The target was an Actinomycetes limonene-1,2-epoxide hydrolase domain-containing protein.

Target sequence: MPVKTASDTTSDQHELRALEFFAAWGESFDAMCTPFNVLASEGVWDQRPIPKLTGPRQAMRFLRIAHRVLGLATIDVEILSIASNDDVVHTARIDRLRRADGTLIAAAPVAGVLTFDAGKITHWREYFDATGFLAQTVATSLTHPIRRLGGSLRP

Starting nanobody binder, numbered sequentially: DVQLVESGGGLVQPGGSLRLSCAYSGSIISINLVDWYRQAPGKERELVAGIPLDPYDDADSTNYADSVKGRFTISRDSAKNTVYLQMNSLKPEDTAVYYCNAFRKSGNRLSLYWGQGTQVTVSS

Predicted complex (target, then binder):
Amino acid sequence: MPVKTASDTTSDQHELRALEFFAAWGESFDAMCTPFNVLASEGVWDQRPIPKLTGPRQAMRFLRIAHRVLGLATIDVEILSIASNDDVVHTARIDRLRRADGTLIAAAPVAGVLTFDAGKITHWREYFDATGFLAQTVATSLTHPIRRLGGSLRP
Amino acid sequence: DVQLVESGGGLVQPGGSLRLSCAYSGSIISINLVDWYRQAPGKERELVAGIPLDPYDDADSTNYADSVKGRFTISRDSAKNTVYLQMNSLKPEDTAVYYCNAFRKSGNRLSLYWGQGTQVTVSS
Repeated sequence: MPVKTASDTTSDQHELRALEFFAAWGESFDAMCTPFNVLASEGVWDQRPIPKLTGPRQAMRFLRIAHRVLGLATIDVEILSIASNDDVVHTARIDRLRRADGTLIAAAPVAGVLTFDAGKITHWREYFDATGFLAQTVATSLTHPIRRLGGSLRP
Repeated sequence: DVQLVESGGGLVQPGGSLRLSCAYSGSIISINLVDWYRQAPGKERELVAGIPLDPYDDADSTNYADSVKGRFTISRDSAKNTVYLQMNSLKPEDTAVYYCNAFRKSGNRLSLYWGQGTQVTVSS
């Protein structure tokens, strides 16, 4: 009977699950929320300056607020690089947040560090330019309503 | 460019068994994972089981939802391009539409493909 230890191929499995997780973000808002069952119940999603989110329920609540407030429907993730060492996955990517009609909310280069334990994410730290992201989000929100003057919209 | 066809659903009594099949075709060489999901009426779609298609992955790379561990077994037959979900000791709570899902990474592009689903009903 083969001995099952923490496999040297475990880091490749973690990379594969992280990539699938990001693929779900591009499908639909419902799909985006579904993969959060890979976040451990005490797992931390840290996207400073946003307060840390603990567990799948807080992460999904955050996404539902973004959906309601910004119209977030998908995140189209472009993987620039991915690598892993032991239980840690490092990603460099471009995240493009979109509304249901396909319009862009914001695009941000993101570096992410995901720590796994027993197949679940225990810590997920995101590094990105939060000021630039906020500025884009404001501009794309104001540009659409303001620039639609004429027959269908009048102040 | 990847097509998935589920089959094997049906009506079964509690305690019974069913085997679902997911046949995949098209641009299949770079499929990385095949998962089974299910969606019960009024509930969110949930992951049931998953299996990597890399021939060098071992058994600890398969995963199961806690609610199905010990009752469901995911497996593959590469010669038939098919992934199976063997469902034993079925309960009324297992009633759902079961969906096959394939994840493919090709260079920088990530893609998910869904089948149309097969109904499983566990009822006396």

All complexes were modelled, and all binding outcomes were predicted rather than measured.

## Round 1: N108Y

Binder residue N108, in CDR3, only grazed target E78 and I79. Following N108Y, predicted affinity was maintained relative to the starting design, which remained the template (the best design so far). The tyrosine rested against target I79, but this contact brought no evident benefit.

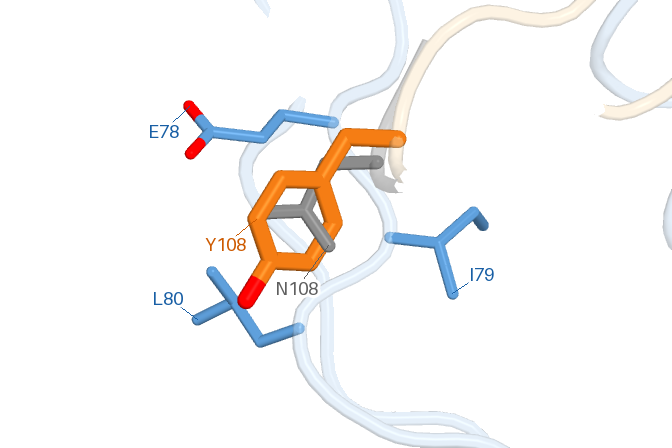
N108Y beside target E78, I79 and L80, with the old side chain gray, the new one orange and target residues blue. The close-ups each come from a single predicted structure, whose polar contacts are dashed; only those that persist from model to model count as bonds in the text.

## Round 2: L112H

The binder's CDR3 residue L112 lay against target helix residues A23, A24 and E27. The prediction classified L112H as strongly affinity-reducing, and the swap was dropped. The variant could not be placed reliably. Alanines offer a small nonpolar surface, which probably suited leucine better than a polar histidine ring.

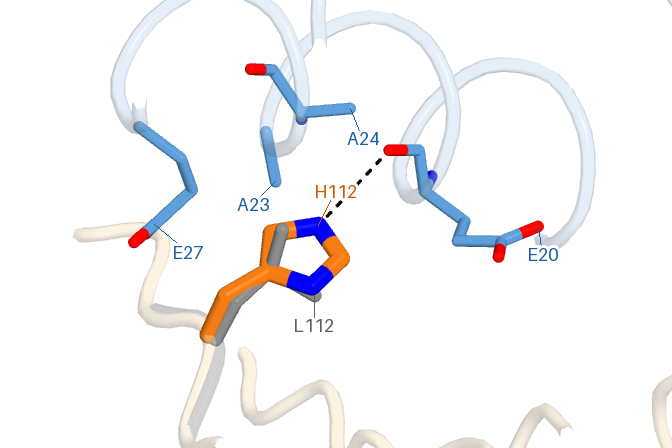
L112H with target E20, A23, A24 and E27.

## Round 3: L33Q+N108S

Binder L33, in CDR1, contacted target L16 and R17, while binder N108 skimmed target E78 and I79. L33Q+N108S compromised predicted affinity and was not kept. No dependable binding geometry emerged. A polar glutamine may have weakened nonpolar packing at position 33, but neither swap was tested alone.

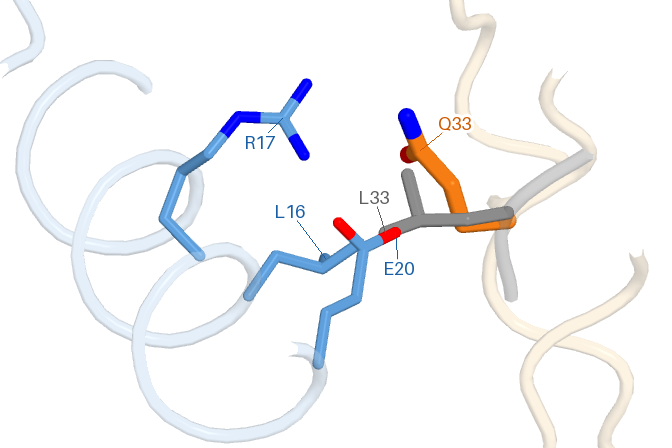
L33Q with target L16, R17 and E20.

## Round 4: D35R+L110Y

Binder D35, in CDR1, formed a salt bridge with target R17 while sitting near the like-charged E20. Binder L110, in CDR3, touched target L19, F22, A23 and I79. Against the template, D35R+L110Y was predicted to make a far poorer binder and was discarded.

The variant's placement was uncertain. Arginine could have turned attraction to target R17 into repulsion, and tyrosine could have crowded its neighbours, but their effects could not be separated.

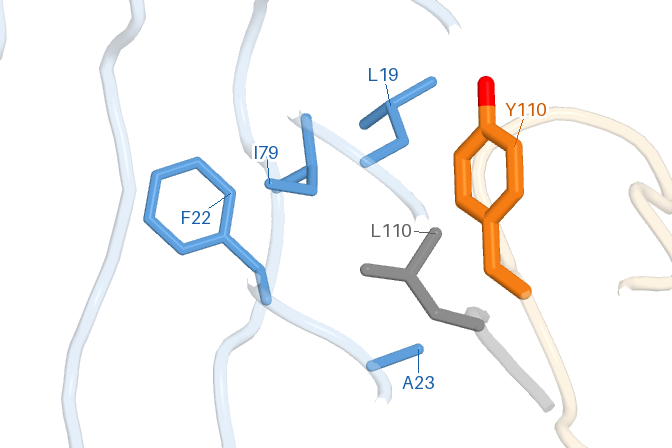
L110Y, with the variant laid onto the earlier design's pose, among target L19, F22, A23 and I79.

## Round 5: N108L+L110V

This round examined N108L+L110V, replacing the binder asparagine at the edge of target E78 and I79 and the leucine against target L19, F22, A23 and I79. The predicted call was greatly reduced binding, so the template stood. Without a trustworthy pose, contacts could not explain the loss or assign it to either swap.

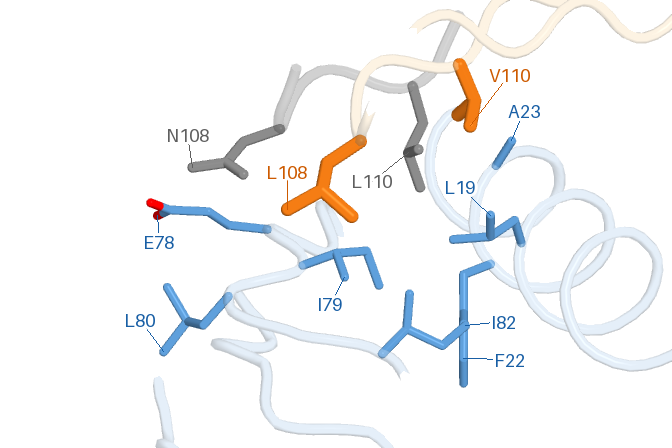
N108L+L110V with target L19, F22, A23, E78, I79, L80 and I82.

## Round 6: S106R

Binder S106, in CDR3, had no persistent contact with the target. Introducing S106R left predicted affinity essentially unchanged, and serine was retained. The arginine also found no steady partner, which probably explained why its added length and charge mattered little.

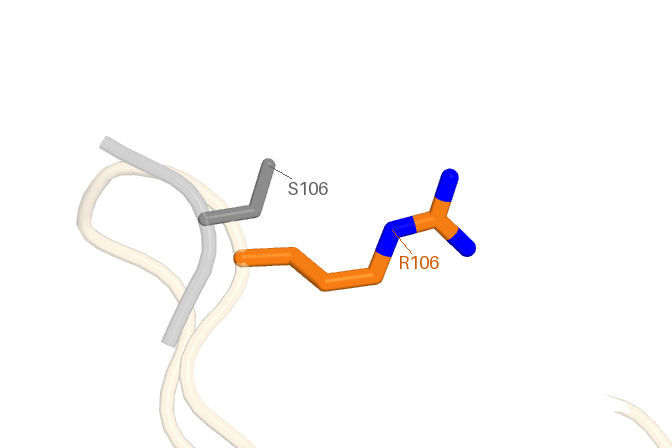
S106R, with no target residue close enough to be drawn.

## Round 7: P52I+K105R

Binder P52, in CDR2, made no stable target contact, whereas K105, in CDR3, leaned on target L19. Following P52I+K105R, predicted affinity increased over the template, and both swaps were carried forward.

I52 now met target Q13 and L16, while R105 preserved the contact with L19. The branched, nonpolar isoleucine plausibly extended packing along the target helix, although the gain could be credited only to the pair.

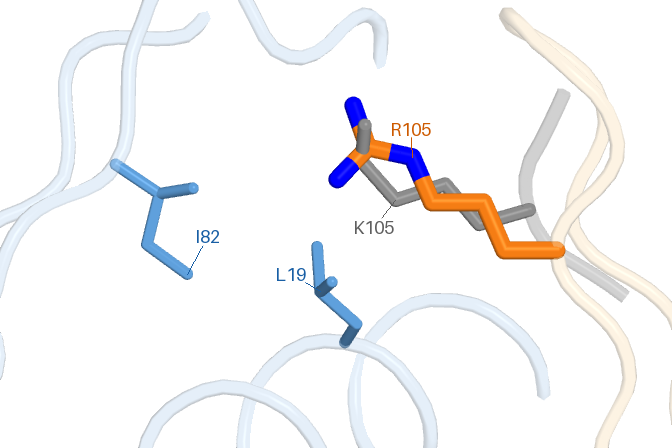
K105R with target L19 and I82.

## Round 8: L110V

In the new template, binder L110 rested on target A23. L110V was classified as affinity-neutral in the prediction and was not adopted.

The shorter valine contacted target L19. Binder R105 gained a salt bridge with target E15 and packing against L16, while binder F103 lost contact with target A23, so gains and losses may have balanced. This tolerance suggested that the loss in round 5 involved N108L, the pairing or the earlier template.

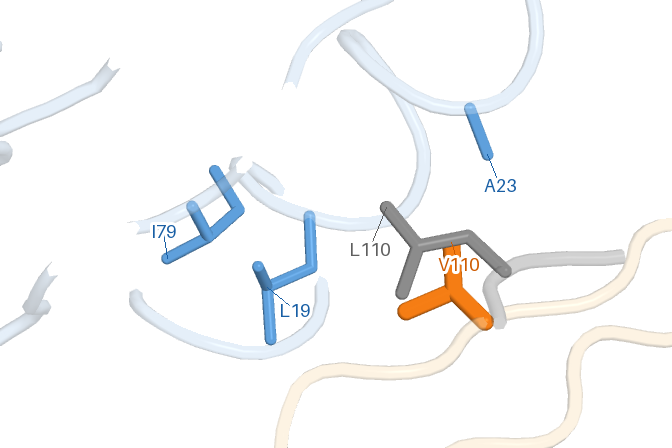
L110V with target L19, A23 and I79.

## Round 9: D57Y

Binder D57, in CDR2, lacked a consistent target partner. The D57Y swap spared predicted affinity without improving it, and the template was kept. Tyrosine merely brushed target T9, apparently burying too little of its ring to matter.

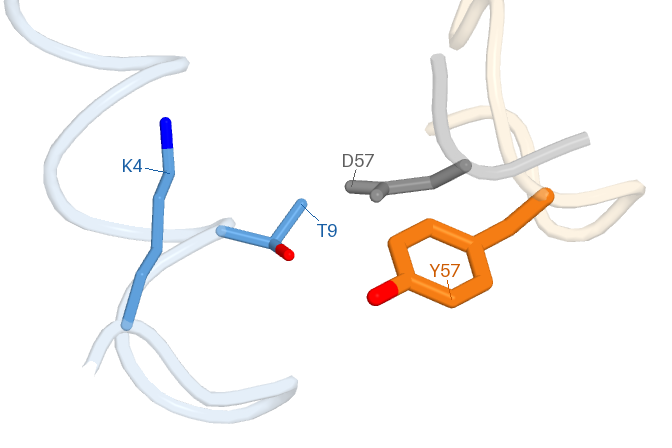
D57Y with target K4 and T9.

## Round 10: L110T

Binder L110, still lying against target A23, was changed to threonine. L110T was predicted to yield a better binder, which became the template.

T110 settled against target L19, and binder R105 gained a salt bridge with target E15. Contacts were lost between binder S61 and target Q13, and between binder F103 and target A23. A small branched side chain may have let the loop sit more favorably. However, valine had produced the same L19 contact and salt bridge without a gain, so these contacts did not explain threonine's advantage.

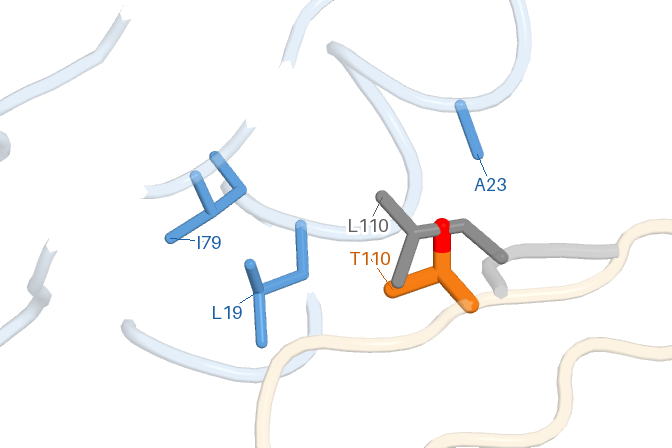
L110T with target L19, A23 and I79.

## Round 11: A59G+T110S

This round examined A59G+T110S. Binder A59, in CDR2, had no lasting target contact, while T110 lay against target L19. The predicted call was reduced binding, and neither swap was retained.

G59 remained unengaged, S110 only grazed target A23, and the salt bridge from binder R105 to target E15 disappeared. Removing threonine's methyl group probably cost packing, though extra loop flexibility from glycine could also have contributed.

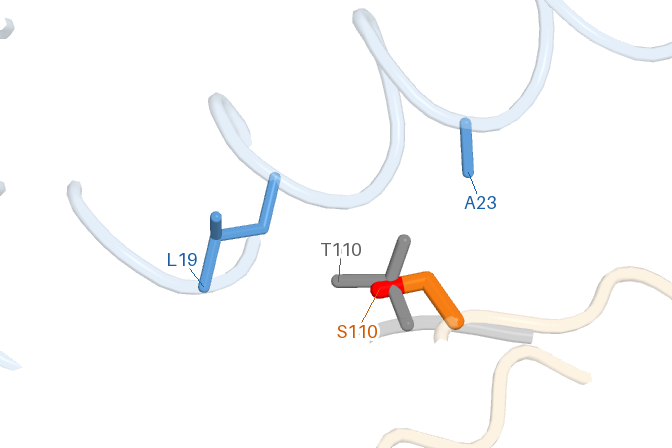
T110S with target L19 and A23.

## Round 12: L33I

Binder L33 sat against target L16, R17 and E20 in this template. Introducing L33I increased predicted affinity, and the swap was carried forward.

Isoleucine kept the same partners, while binder I52 gained contact with target R17. Moving the side-chain branch closer to the backbone preserved nonpolar character and may have let both isoleucines fit more snugly against the helix, including the aliphatic stem of R17.

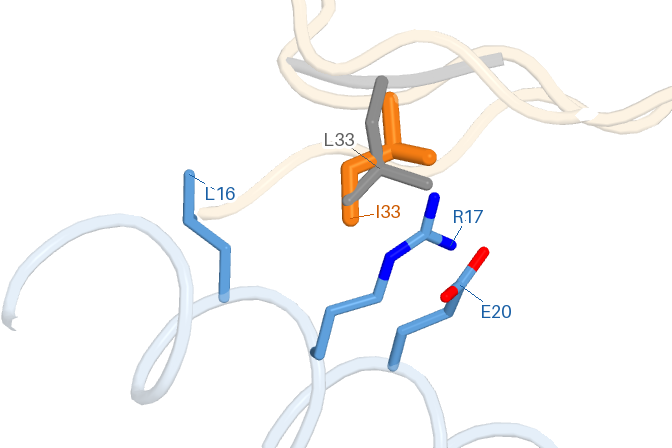
L33I with target L16, R17 and E20.

## Round 13: I28S+I29S

Neither I28 nor I29, in the binder's CDR1, engaged the target consistently. Following I28S+I29S, computed affinity stayed near that of the template, which was retained. The serines were equally unengaged, suggesting that binding did not depend on hydrophobic bulk here.

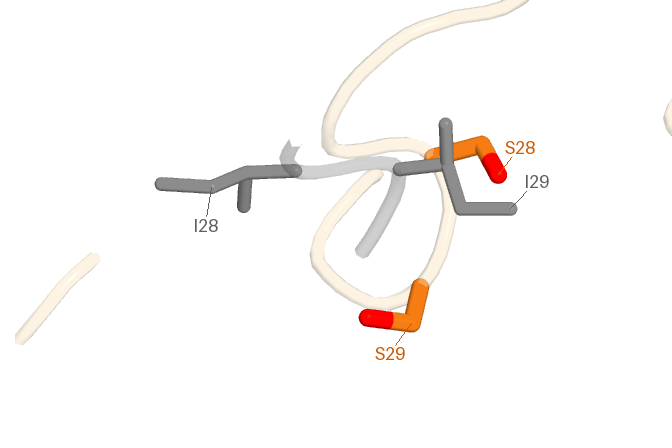
I28S+I29S, with the old binder laid onto the new pose and no target residue close enough to be drawn.

## Round 14: N101P

Binder N101, in CDR3, made glancing contact with target E20. The prediction classified N101P as affinity-reducing, and it was set aside. Proline had no stable target contact. Because the lost contact was so slight, the likelier cause was proline's constrained backbone and missing amide hydrogen disturbing the base of the loop.

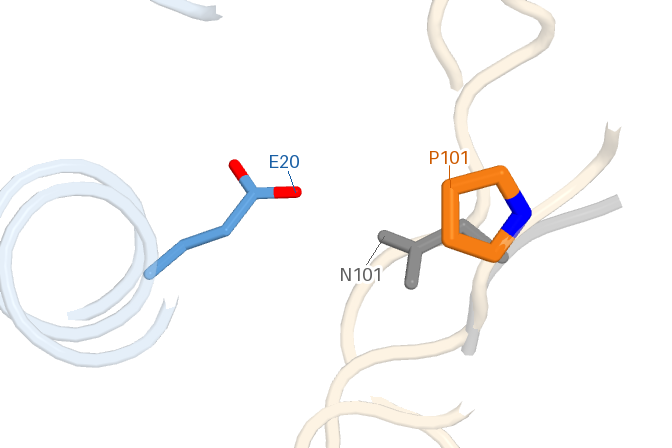
N101P with target E20.

## Round 15: F103Y

Binder F103, in CDR3, pressed against target L19 and E20. The F103Y swap severely compromised predicted affinity and was rejected.

Tyrosine kept both partners and added target A23. Elsewhere, however, binder R105 lost its packing against target L16, as did binder N108 against target I79. The extra hydroxyl may have been hard to accommodate or costly to bury, shifting the rest of the loop.

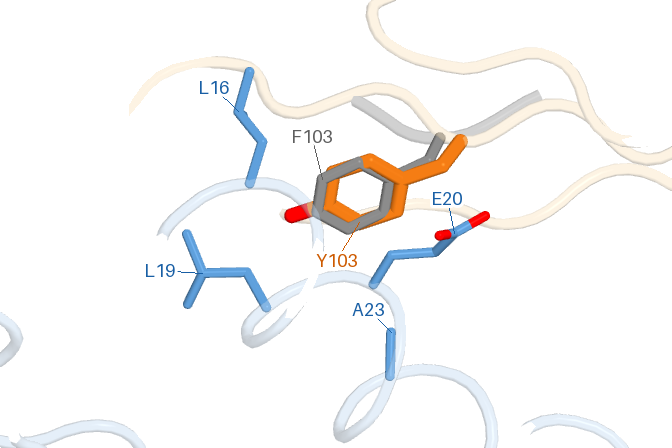
F103Y with target L16, L19, E20 and A23.

## Round 16: N101S

This round examined N101S, again replacing the binder asparagine that skimmed target E20. The predicted call was no appreciable change in binding, and the template stood. Serine kept the light touch on E20, and binder framework residue R45 gained contact with target T34. Tolerance of serine supported the inference that proline's penalty arose from the backbone.

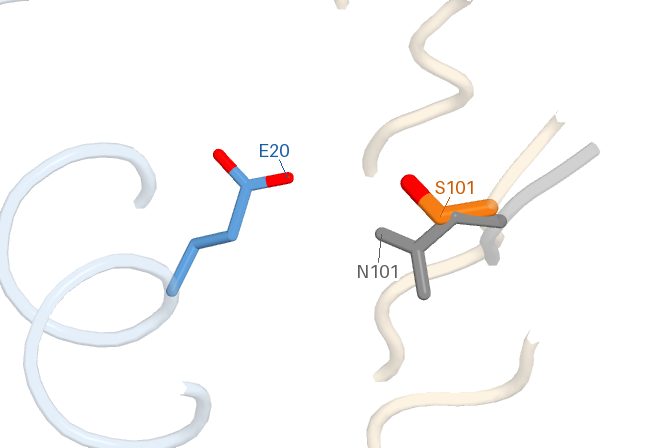
N101S with target E20.

## Final design and target preferences

The best design came from round 12 and carried L33I+P52I+K105R+L110T. It was predicted to bind far better than the starting nanobody, with moderate confidence in the modelled interface.

Final sequence: DVQLVESGGGLVQPGGSLRLSCAYSGSIISINIVDWYRQAPGKERELVAGIILDPYDDADSTNYADSVKGRFTISRDSAKNTVYLQMNSLKPEDTAVYYCNAFRRSGNRTSLYWGQGTQVTVSS

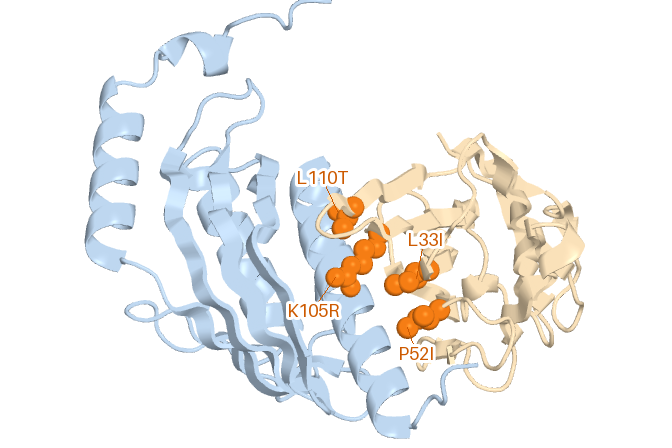
The whole final complex, with the target pale blue, the binder pale orange and the side chains changed by L33I+P52I+K105R+L110T as orange spheres.

The predictions favored closely fitted nonpolar side chains along the target's helical surface from Q13 to E27. Binder I33 and I52 together covered target Q13, L16, R17 and E20, binder F103 met target L19 and E20, and binder L112 covered target A23, A24 and E27. At binder position 110, small, branched threonine fared best, lying against target L19.

Polar contacts surrounded this packing. Binder D35, E44 and R105 formed salt bridges with target R17, R64 and E15, respectively. Binder N63, N108 and W114 hydrogen-bonded to target R17, the L80 backbone and E27. The individual value of these bonds was not established.

Swaps at peripheral binder positions 28, 29, 57 and 106 offered little. The predictions argued against histidine at 112, tyrosine at 103 and proline at 101. Less certainly, because the swaps came in pairs, they also disfavored glutamine at 33, charge reversal at 35, leucine at 108, and serine or tyrosine at 110. Overall, they favored modest changes in shape along the helix, with complementary charges preserved.